# Designing a minibinder for Immunity protein 35

The target is Immunity protein 35 of a polymorphic toxin system from Actinomadura hallensis.

Target sequence: MIKKDDAHVRAAQEMGADPFTIGIEEFDVGYLFWKMPPPHEDPSRPPETVGGSYLVVDKETGETSTWPLLDPALIMDQYRRVKRGEEVNWEYENRG

Starting binder: QREEFSEAFLMLYRSVRRFLRRDHPEYLDRFERILEEYPAWLEALEENPEDYSPQQIADYLEQLDEAGLFQ

Folding the sequences together gives this model.
Amino acid sequence: MIKKDDAHVRAAQEMGADPFTIGIEEFDVGYLFWKMPPPHEDPSRPPETVGGSYLVVDKETGETSTWPLLDPALIMDQYRRVKRGEEVNWEYENRG
Amino acid sequence: QREEFSEAFLMLYRSVRRFLRRDHPEYLDRFERILEEYPAWLEALEENPEDYSPQQIADYLEQLDEAGLFQ
């Protein structure tokens, strides 16, 4: 299985970012990464982001994939579905 | 004056509120006040809703809180 530190280095390389500037969350089958907002001292303006996506690194294969910037719990659930051979289902996000 | 929001913005807004209510309830009112007080926030989130995630917004709110910049 791919170790957390190795996945972190790989994700930083793929995202073109300093490892200290990306967030990481480990889940059962992978690692989830996102670009953290840069330090900012002006509350009147939103964080500056450089567009993007989540990156997932699979623990078993080391394969990377990109995912939309939605609720991280939803992304992890959808990743599990795809790993099982199922299709993504975004209906939960669209219920309203 | 703008009276309607895009579907993408509404999805982001609902997702941020849901995430904050679930995982960071202390930031929910602050997020609402920021949107009401600072037009630049609303403008950016409306213009580029896909550039933000609920996690990134919560990370930023935490940075402001830790820096003592929440009022």

All structures and binding outcomes here come from a model, and none has been measured.

## p.Trp41His, p.Gln55Tyr and p.Tyr60Ile

Problem: What happens when the binder's aromatics are rearranged across helices 3 and 4?

Solution: The variant underperforms the starting binder in silico. Neither has a reliable position on the target, so contacts cannot explain the difference.

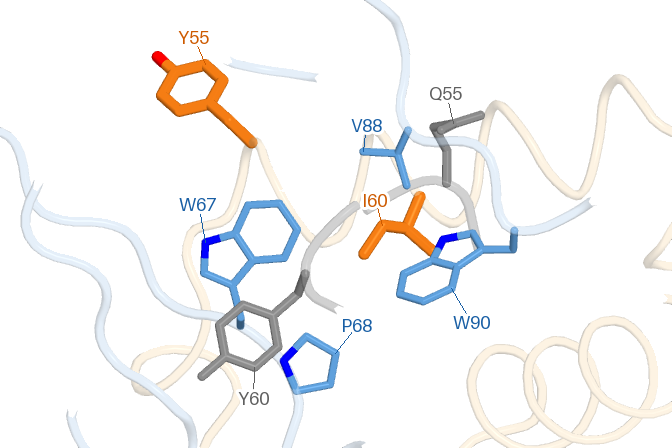
p.Tyr60Ile and p.Gln55Tyr near target Trp67, Pro68, Val88 and Trp90, with the old binder overlaid on the new pose (old side chains gray, new orange, target residues blue). Here and below, any dashes link polar atoms that lie close in one sampled model; the text counts only contacts that most of the models share.

## p.Tyr38Val, p.Trp41Phe and p.Glu50Asp

Problem: How do three smaller side chains fare in helix 3 and its flanking loops?

Solution: They make a poorer predicted binder, whose placement remains uncertain.

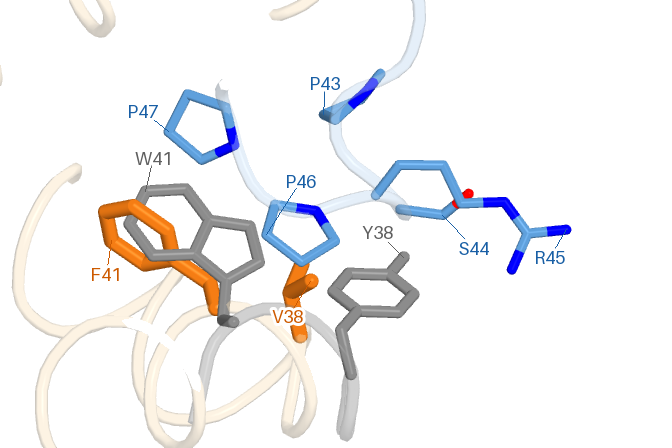
p.Trp41Phe and p.Tyr38Val beside target residues Pro43 to Pro47.

## p.Asp51Leu, p.Pro54Asn and p.Gln63Ile

Problem: What if a loop loses a charge while helix 4 trades proline and glutamine for asparagine and isoleucine?

Solution: This variant scores below the parent sequence, with no dependable interface to show why.

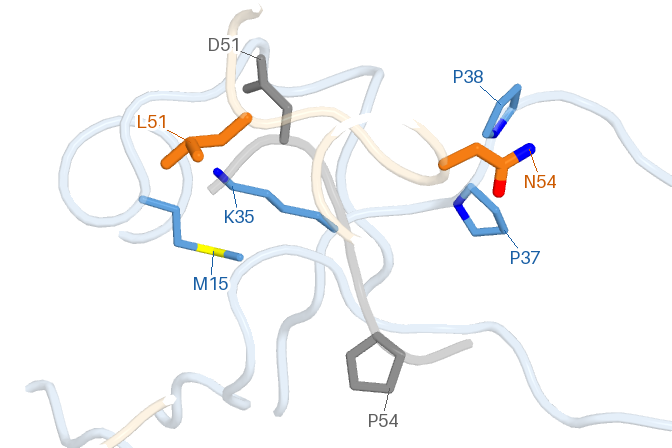
p.Asp51Leu and p.Pro54Asn near target Met15, Lys35, Pro37 and Pro38, with the old binder overlaid.

## p.Tyr52Gln, p.Gln63Phe and p.Leu64Met

Problem: What comes of removing a loop aromatic and adding one to helix 4, beside a new methionine?

Solution: By the model, binding becomes less likely. The pose is still unresolved.

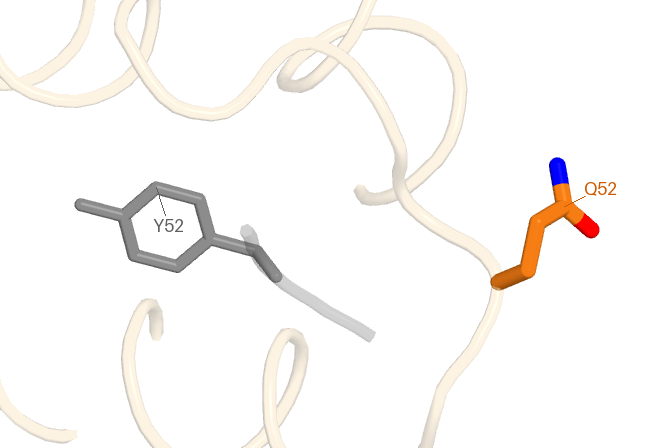
p.Tyr52Gln with the old binder overlaid and no target residue close enough to draw.

## p.Gln63Glu

Problem: Does a negative charge suit this helix 4 position?

Solution: The variant underperforms in silico. Glutamate nearly matches glutamine in shape, so charge may be responsible, though no trustworthy contacts support this.

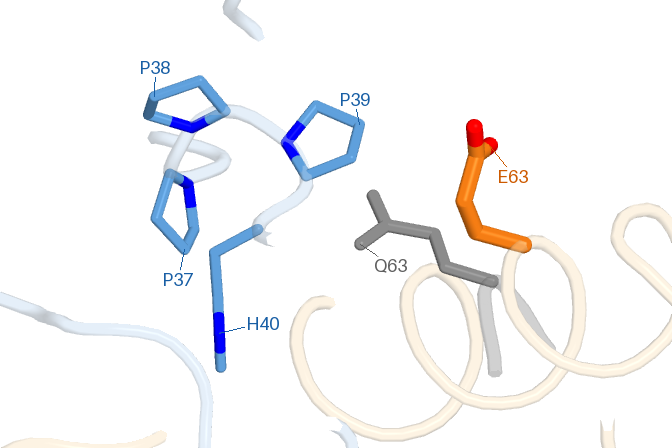
p.Gln63Glu beside target residues Pro37 to His40.

## p.Trp41Phe and p.Glu50Ala

Problem: How does a smaller helix 3 ring combine with a neutral loop residue?

Solution: The pair scores below the parent sequence. Both phenylalanine variants at binder position 41 lose ground, but neither isolates that mutation or docks convincingly.

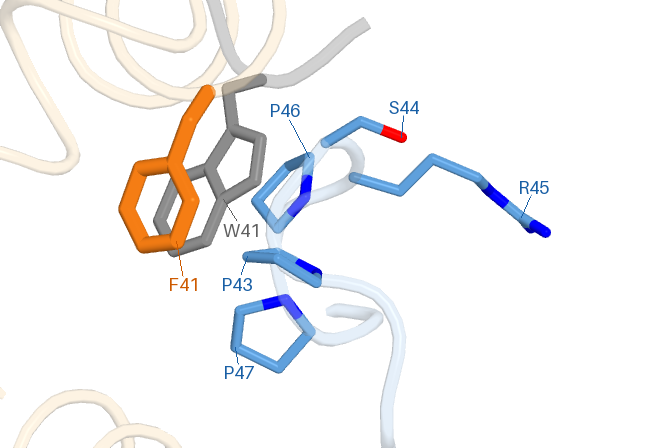
p.Trp41Phe beside target residues Pro43 to Pro47.

## p.Tyr60Phe

Problem: Does this helix 4 tyrosine need its hydroxyl?

Solution: Removing it yields a poorer predicted binder. The hydroxyl may be useful, but the uncertain pose identifies no partner for it.

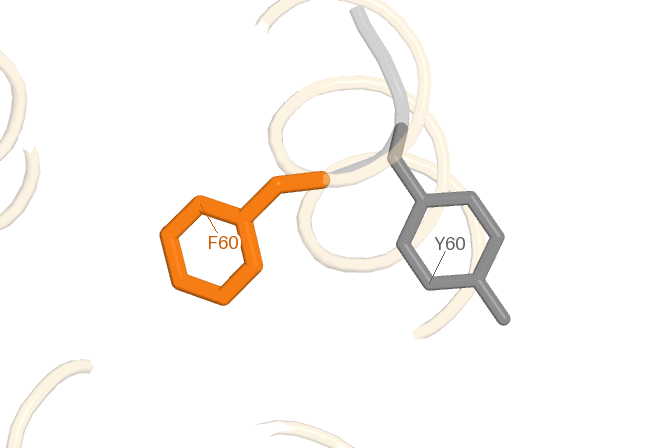
p.Tyr60Phe with the old binder overlaid and no target residue within drawing range.

## p.Glu50Tyr and p.Tyr60Asp

Problem: What if a tyrosine and a negative charge trade places between a loop and helix 4?

Solution: The variant scores about level with the parent sequence and has no clear binding mode. The starting binder is retained.

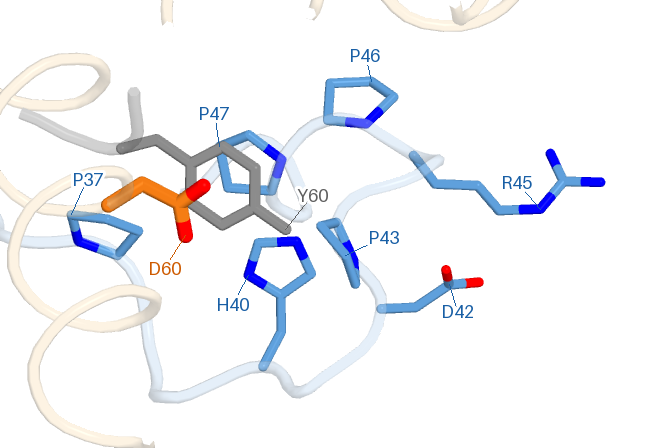
p.Tyr60Asp near target Pro37, His40, Arg45, Pro46 and Pro47.

## p.Leu69Gln

Problem: How does a polar residue fare in the binder's C-terminal loop?

Solution: The variant is more likely to bind, by the model, and becomes the parent sequence. A credible pose emerges, with binder Gln69 against target Glu41 and Pro43. An amide plausibly suits this partly charged loop better than leucine does.

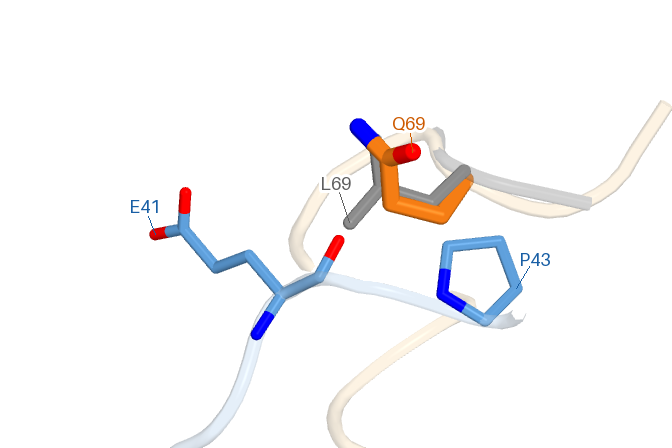
p.Leu69Gln beside target Glu41 and Pro43.

## p.Leu64Lys

Problem: What does a positive charge do at this helix 4 position?

Solution: It is predicted to destabilize the complex severely. Binder Leu64 rests against target Glu41 and Pro43, and with lysine the pose becomes unreliable. Despite the nearby acid, this spot appears to need nonpolar packing more than an opposite charge.

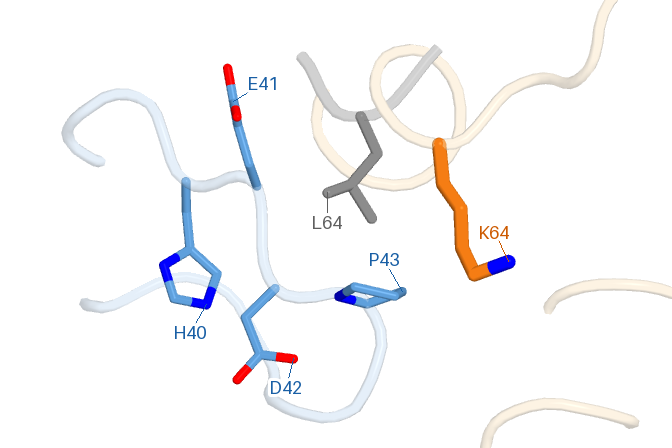
p.Leu64Lys beside target residues His40 to Pro43.

## p.Met11Gly, p.Phe19Tyr and p.Asp59Glu

Problem: How do glycine and tyrosine in helix 1 combine with a longer acid in helix 4?

Solution: The result is a far poorer predicted binder. In the parent sequence, Met11 touches target Glu93, Phe19 meets target Pro72, and Asp59 hydrogen-bonds to target Trp34 while contacting target Pro37. The variant cannot be placed reliably. Glycine may weaken the helix, but the three effects are inseparable.

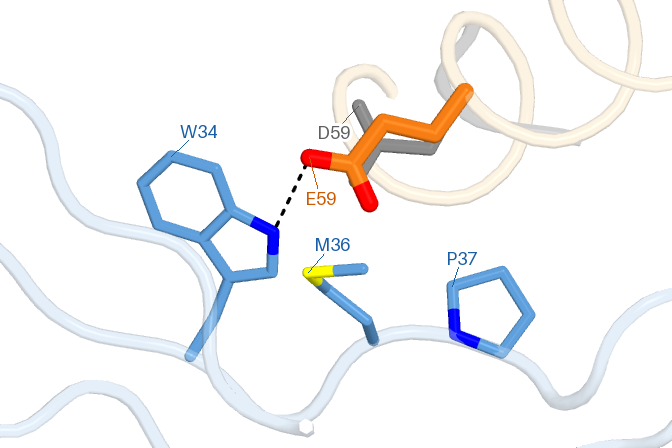
p.Asp59Glu near target Trp34, Met36 and Pro37.

## p.Met11Arg and p.Gln63Ser

Problem: What follows from arginine in helix 1 and a shorter polar residue in helix 4?

Solution: This variant outperforms by a wide margin in silico and becomes the parent sequence. Binder Arg11 touches target Glu93, as methionine did, now with a complementary charge. Binder Ser63 lies against target Pro39, giving up glutamine's hydrogen bond to the target's Pro37 backbone.

Elsewhere, binder Ala40, Gln56 and Asp59 gain contacts with target Pro46, Pro37 and Met36, respectively. Binder Asp59 and Tyr60 leave target Pro37, and Tyr60 loses a hydrogen bond to the target's Asp42 backbone. Serine may let the helix settle differently, though neither mutation can be credited alone.

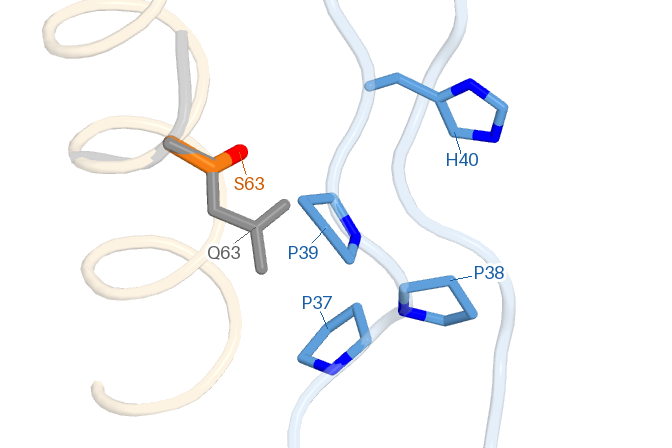
p.Gln63Ser beside target residues Pro37 to His40.

## p.Asp51Glu, p.Glu62Gln and p.Phe70Leu

Problem: What do two conservative loop mutations and a neutralized helix 4 acid do together?

Solution: They are predicted to stabilize the complex, and all three carry forward. Binder Glu51 keeps aspartate's contact with target Thr49, while binder positions 62 and 70 have no persistent target contact before or after. The benefit may be indirect, since binder Arg18 now touches and hydrogen-bonds to target Tyr92.

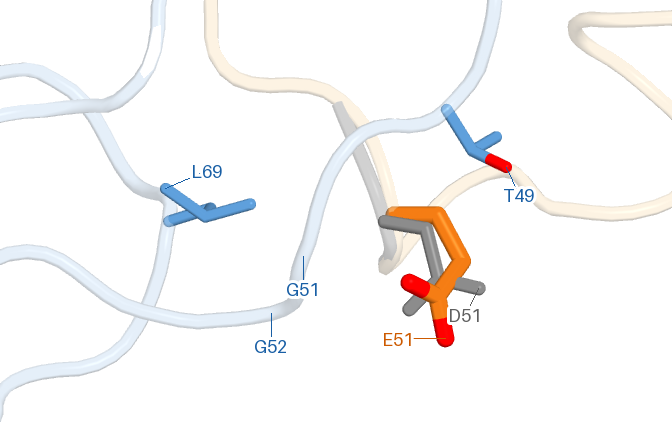
p.Asp51Glu near target Thr49, Gly51, Gly52 and Leu69.

## p.Gln55Ser

Problem: How does a shorter polar side chain fare early in helix 4?

Solution: It scores below the parent sequence. Binder Gln55 spans target Trp34 and Pro72. Serine keeps Trp34 and hydrogen-bonds to target Tyr54, but loses Pro72.

Binder Pro54 shifts from target Leu70 to Pro72, and binder Gln56 leaves target Leu69. Binder Arg18 trades packing against target Tyr92 for a salt bridge to target Asp71, while binder Asp23 approaches the like-charged target Glu25. Lost packing and repulsion may outweigh the new bonds.

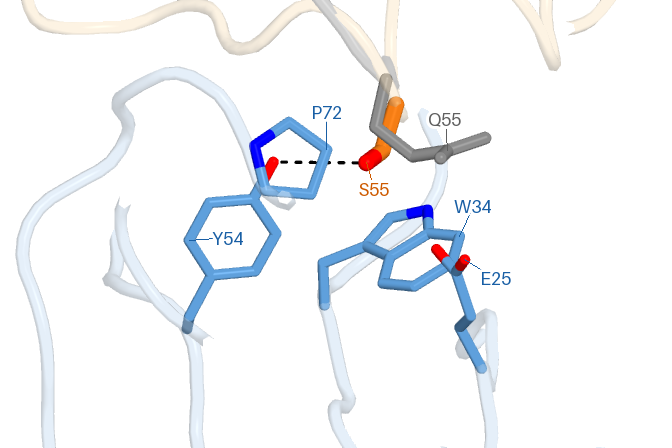
p.Gln55Ser among target Glu25, Trp34, Tyr54 and Pro72.

## p.Ser15Gln, p.Arg22Asn and p.Asp59Gln

Problem: What happens with three neutral amides across helices 1 and 4?

Solution: Binding is much less likely, by the model. Binder Asn22 loses arginine's salt bridge to target Asp71, although binder Arg18 forms one instead. Binder Gln15 meets target Leu70, whereas serine only grazed target Asp71 and Glu93. Binder Gln59 retains the hydrogen bond to target Trp34 and the contact with target Met36.

Binder Pro54 and Gln56 also lose target Leu70 and Leu69. That shift and the missing arginine are plausible causes, neither tested alone.

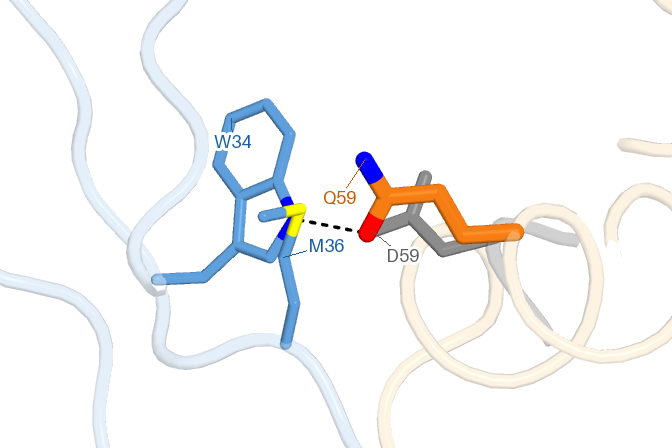
p.Asp59Gln beside target Trp34 and Met36.

## p.Trp41Met and p.Glu51His

Problem: How do methionine in helix 3 and histidine in the following loop fare?

Solution: The variant underperforms badly in silico. Binder Trp41 covers target Arg45, Pro46 and Pro47 and hydrogen-bonds to the target's Pro43 backbone, while binder Glu51 touches target Thr49. After the mutations, no dependable pose remains. Methionine lacks both the broad ring and its hydrogen-bond donor, a likely cost, though histidine may contribute.

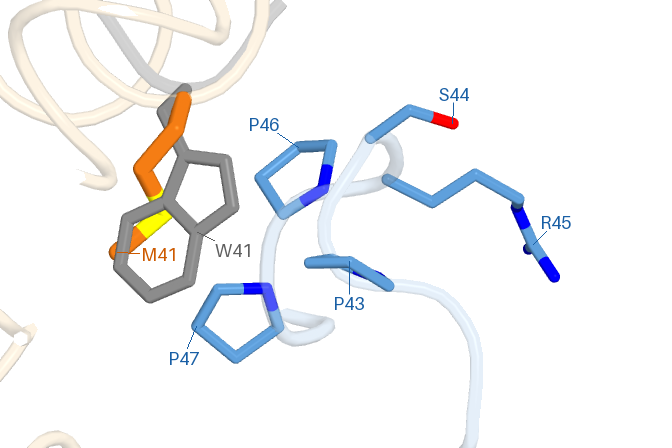
p.Trp41Met beside target residues Pro43 to Pro47.

## p.Glu51Gln, p.Gln55Phe and p.Tyr60Ala

Problem: What if helix 4's aromatic ring moves earlier while a loop acid is neutralized?

Solution: This variant scores far below the parent sequence. Binder Gln51 still touches target Thr49, and binder Phe55 adds target Glu25, Leu32 and Tyr54 to glutamine's contacts. Binder Ala60 keeps target His40 and Pro47, but loses target Pro46 and tyrosine's hydrogen bond to the target's Arg45 backbone.

Helix 1 gains contacts with target Asp71 and Glu25, yet binder Arg18 leaves target Tyr92 and binder Phe19 leaves target Pro72. The added contacts apparently cannot replace these anchors.

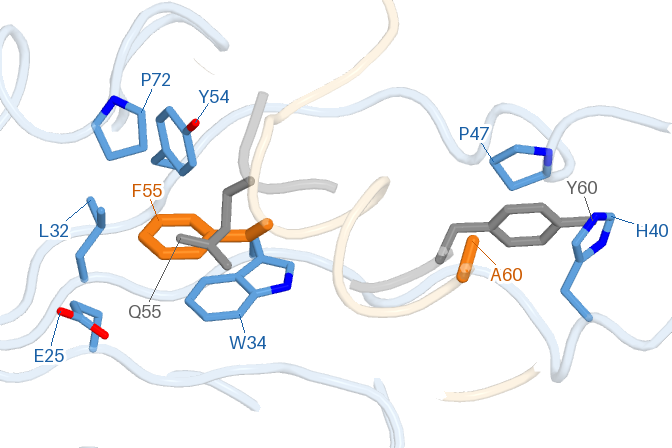
p.Tyr60Ala and p.Gln55Phe among target Trp34, His40, Pro47, Tyr54 and Pro72.

## What this target wants from a binder

The best design combines p.Met11Arg, p.Asp51Glu, p.Glu62Gln, p.Gln63Ser, p.Leu69Gln and p.Phe70Leu. It is a far better predicted binder than the start, with a confidently modelled interface.

Final binder: QREEFSEAFLRLYRSVRRFLRRDHPEYLDRFERILEEYPAWLEALEENPEEYSPQQIADYLQSLDEAGQLQ

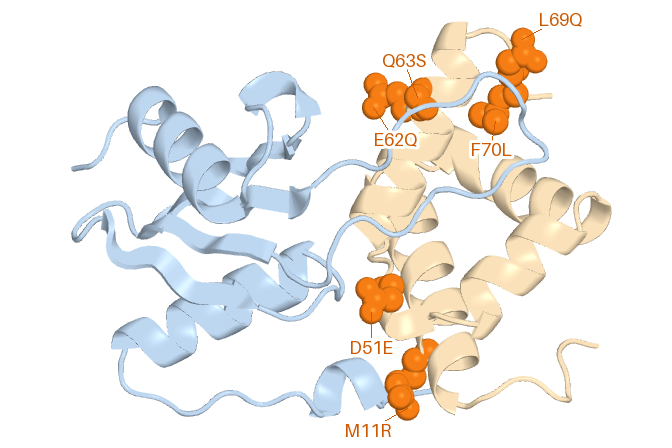
The final complex, with the target pale blue, the binder pale orange and mutated side chains as orange spheres.

Along the target's proline-rich loop, the predictions favor aromatics that also donate hydrogen bonds: binder Trp41, Tyr52 and Tyr60 all meet target Pro47 and bond to the loop's backbone. Nearby, they favor nonpolar Leu64 and polar Gln69 on the binder, both against target Glu41 and Pro43, with small Ser63 beside target Pro39.

Around target Trp34 and Lys35, the modelled interface uses polar helix 4 residues: Gln55 for reach, and Gln56 and Asp59 for hydrogen bonds. In helix 1, Arg18 pairs with target Tyr92 and Glu93, Arg22 with target Asp71, and Phe19 with target Pro72.

The predictions disfavor lysine at binder position 64 and serine at 55. On weaker evidence from combined mutations, they also discourage removing binder Arg22 or the rings of Trp41 and Tyr60, even when new contacts appear elsewhere.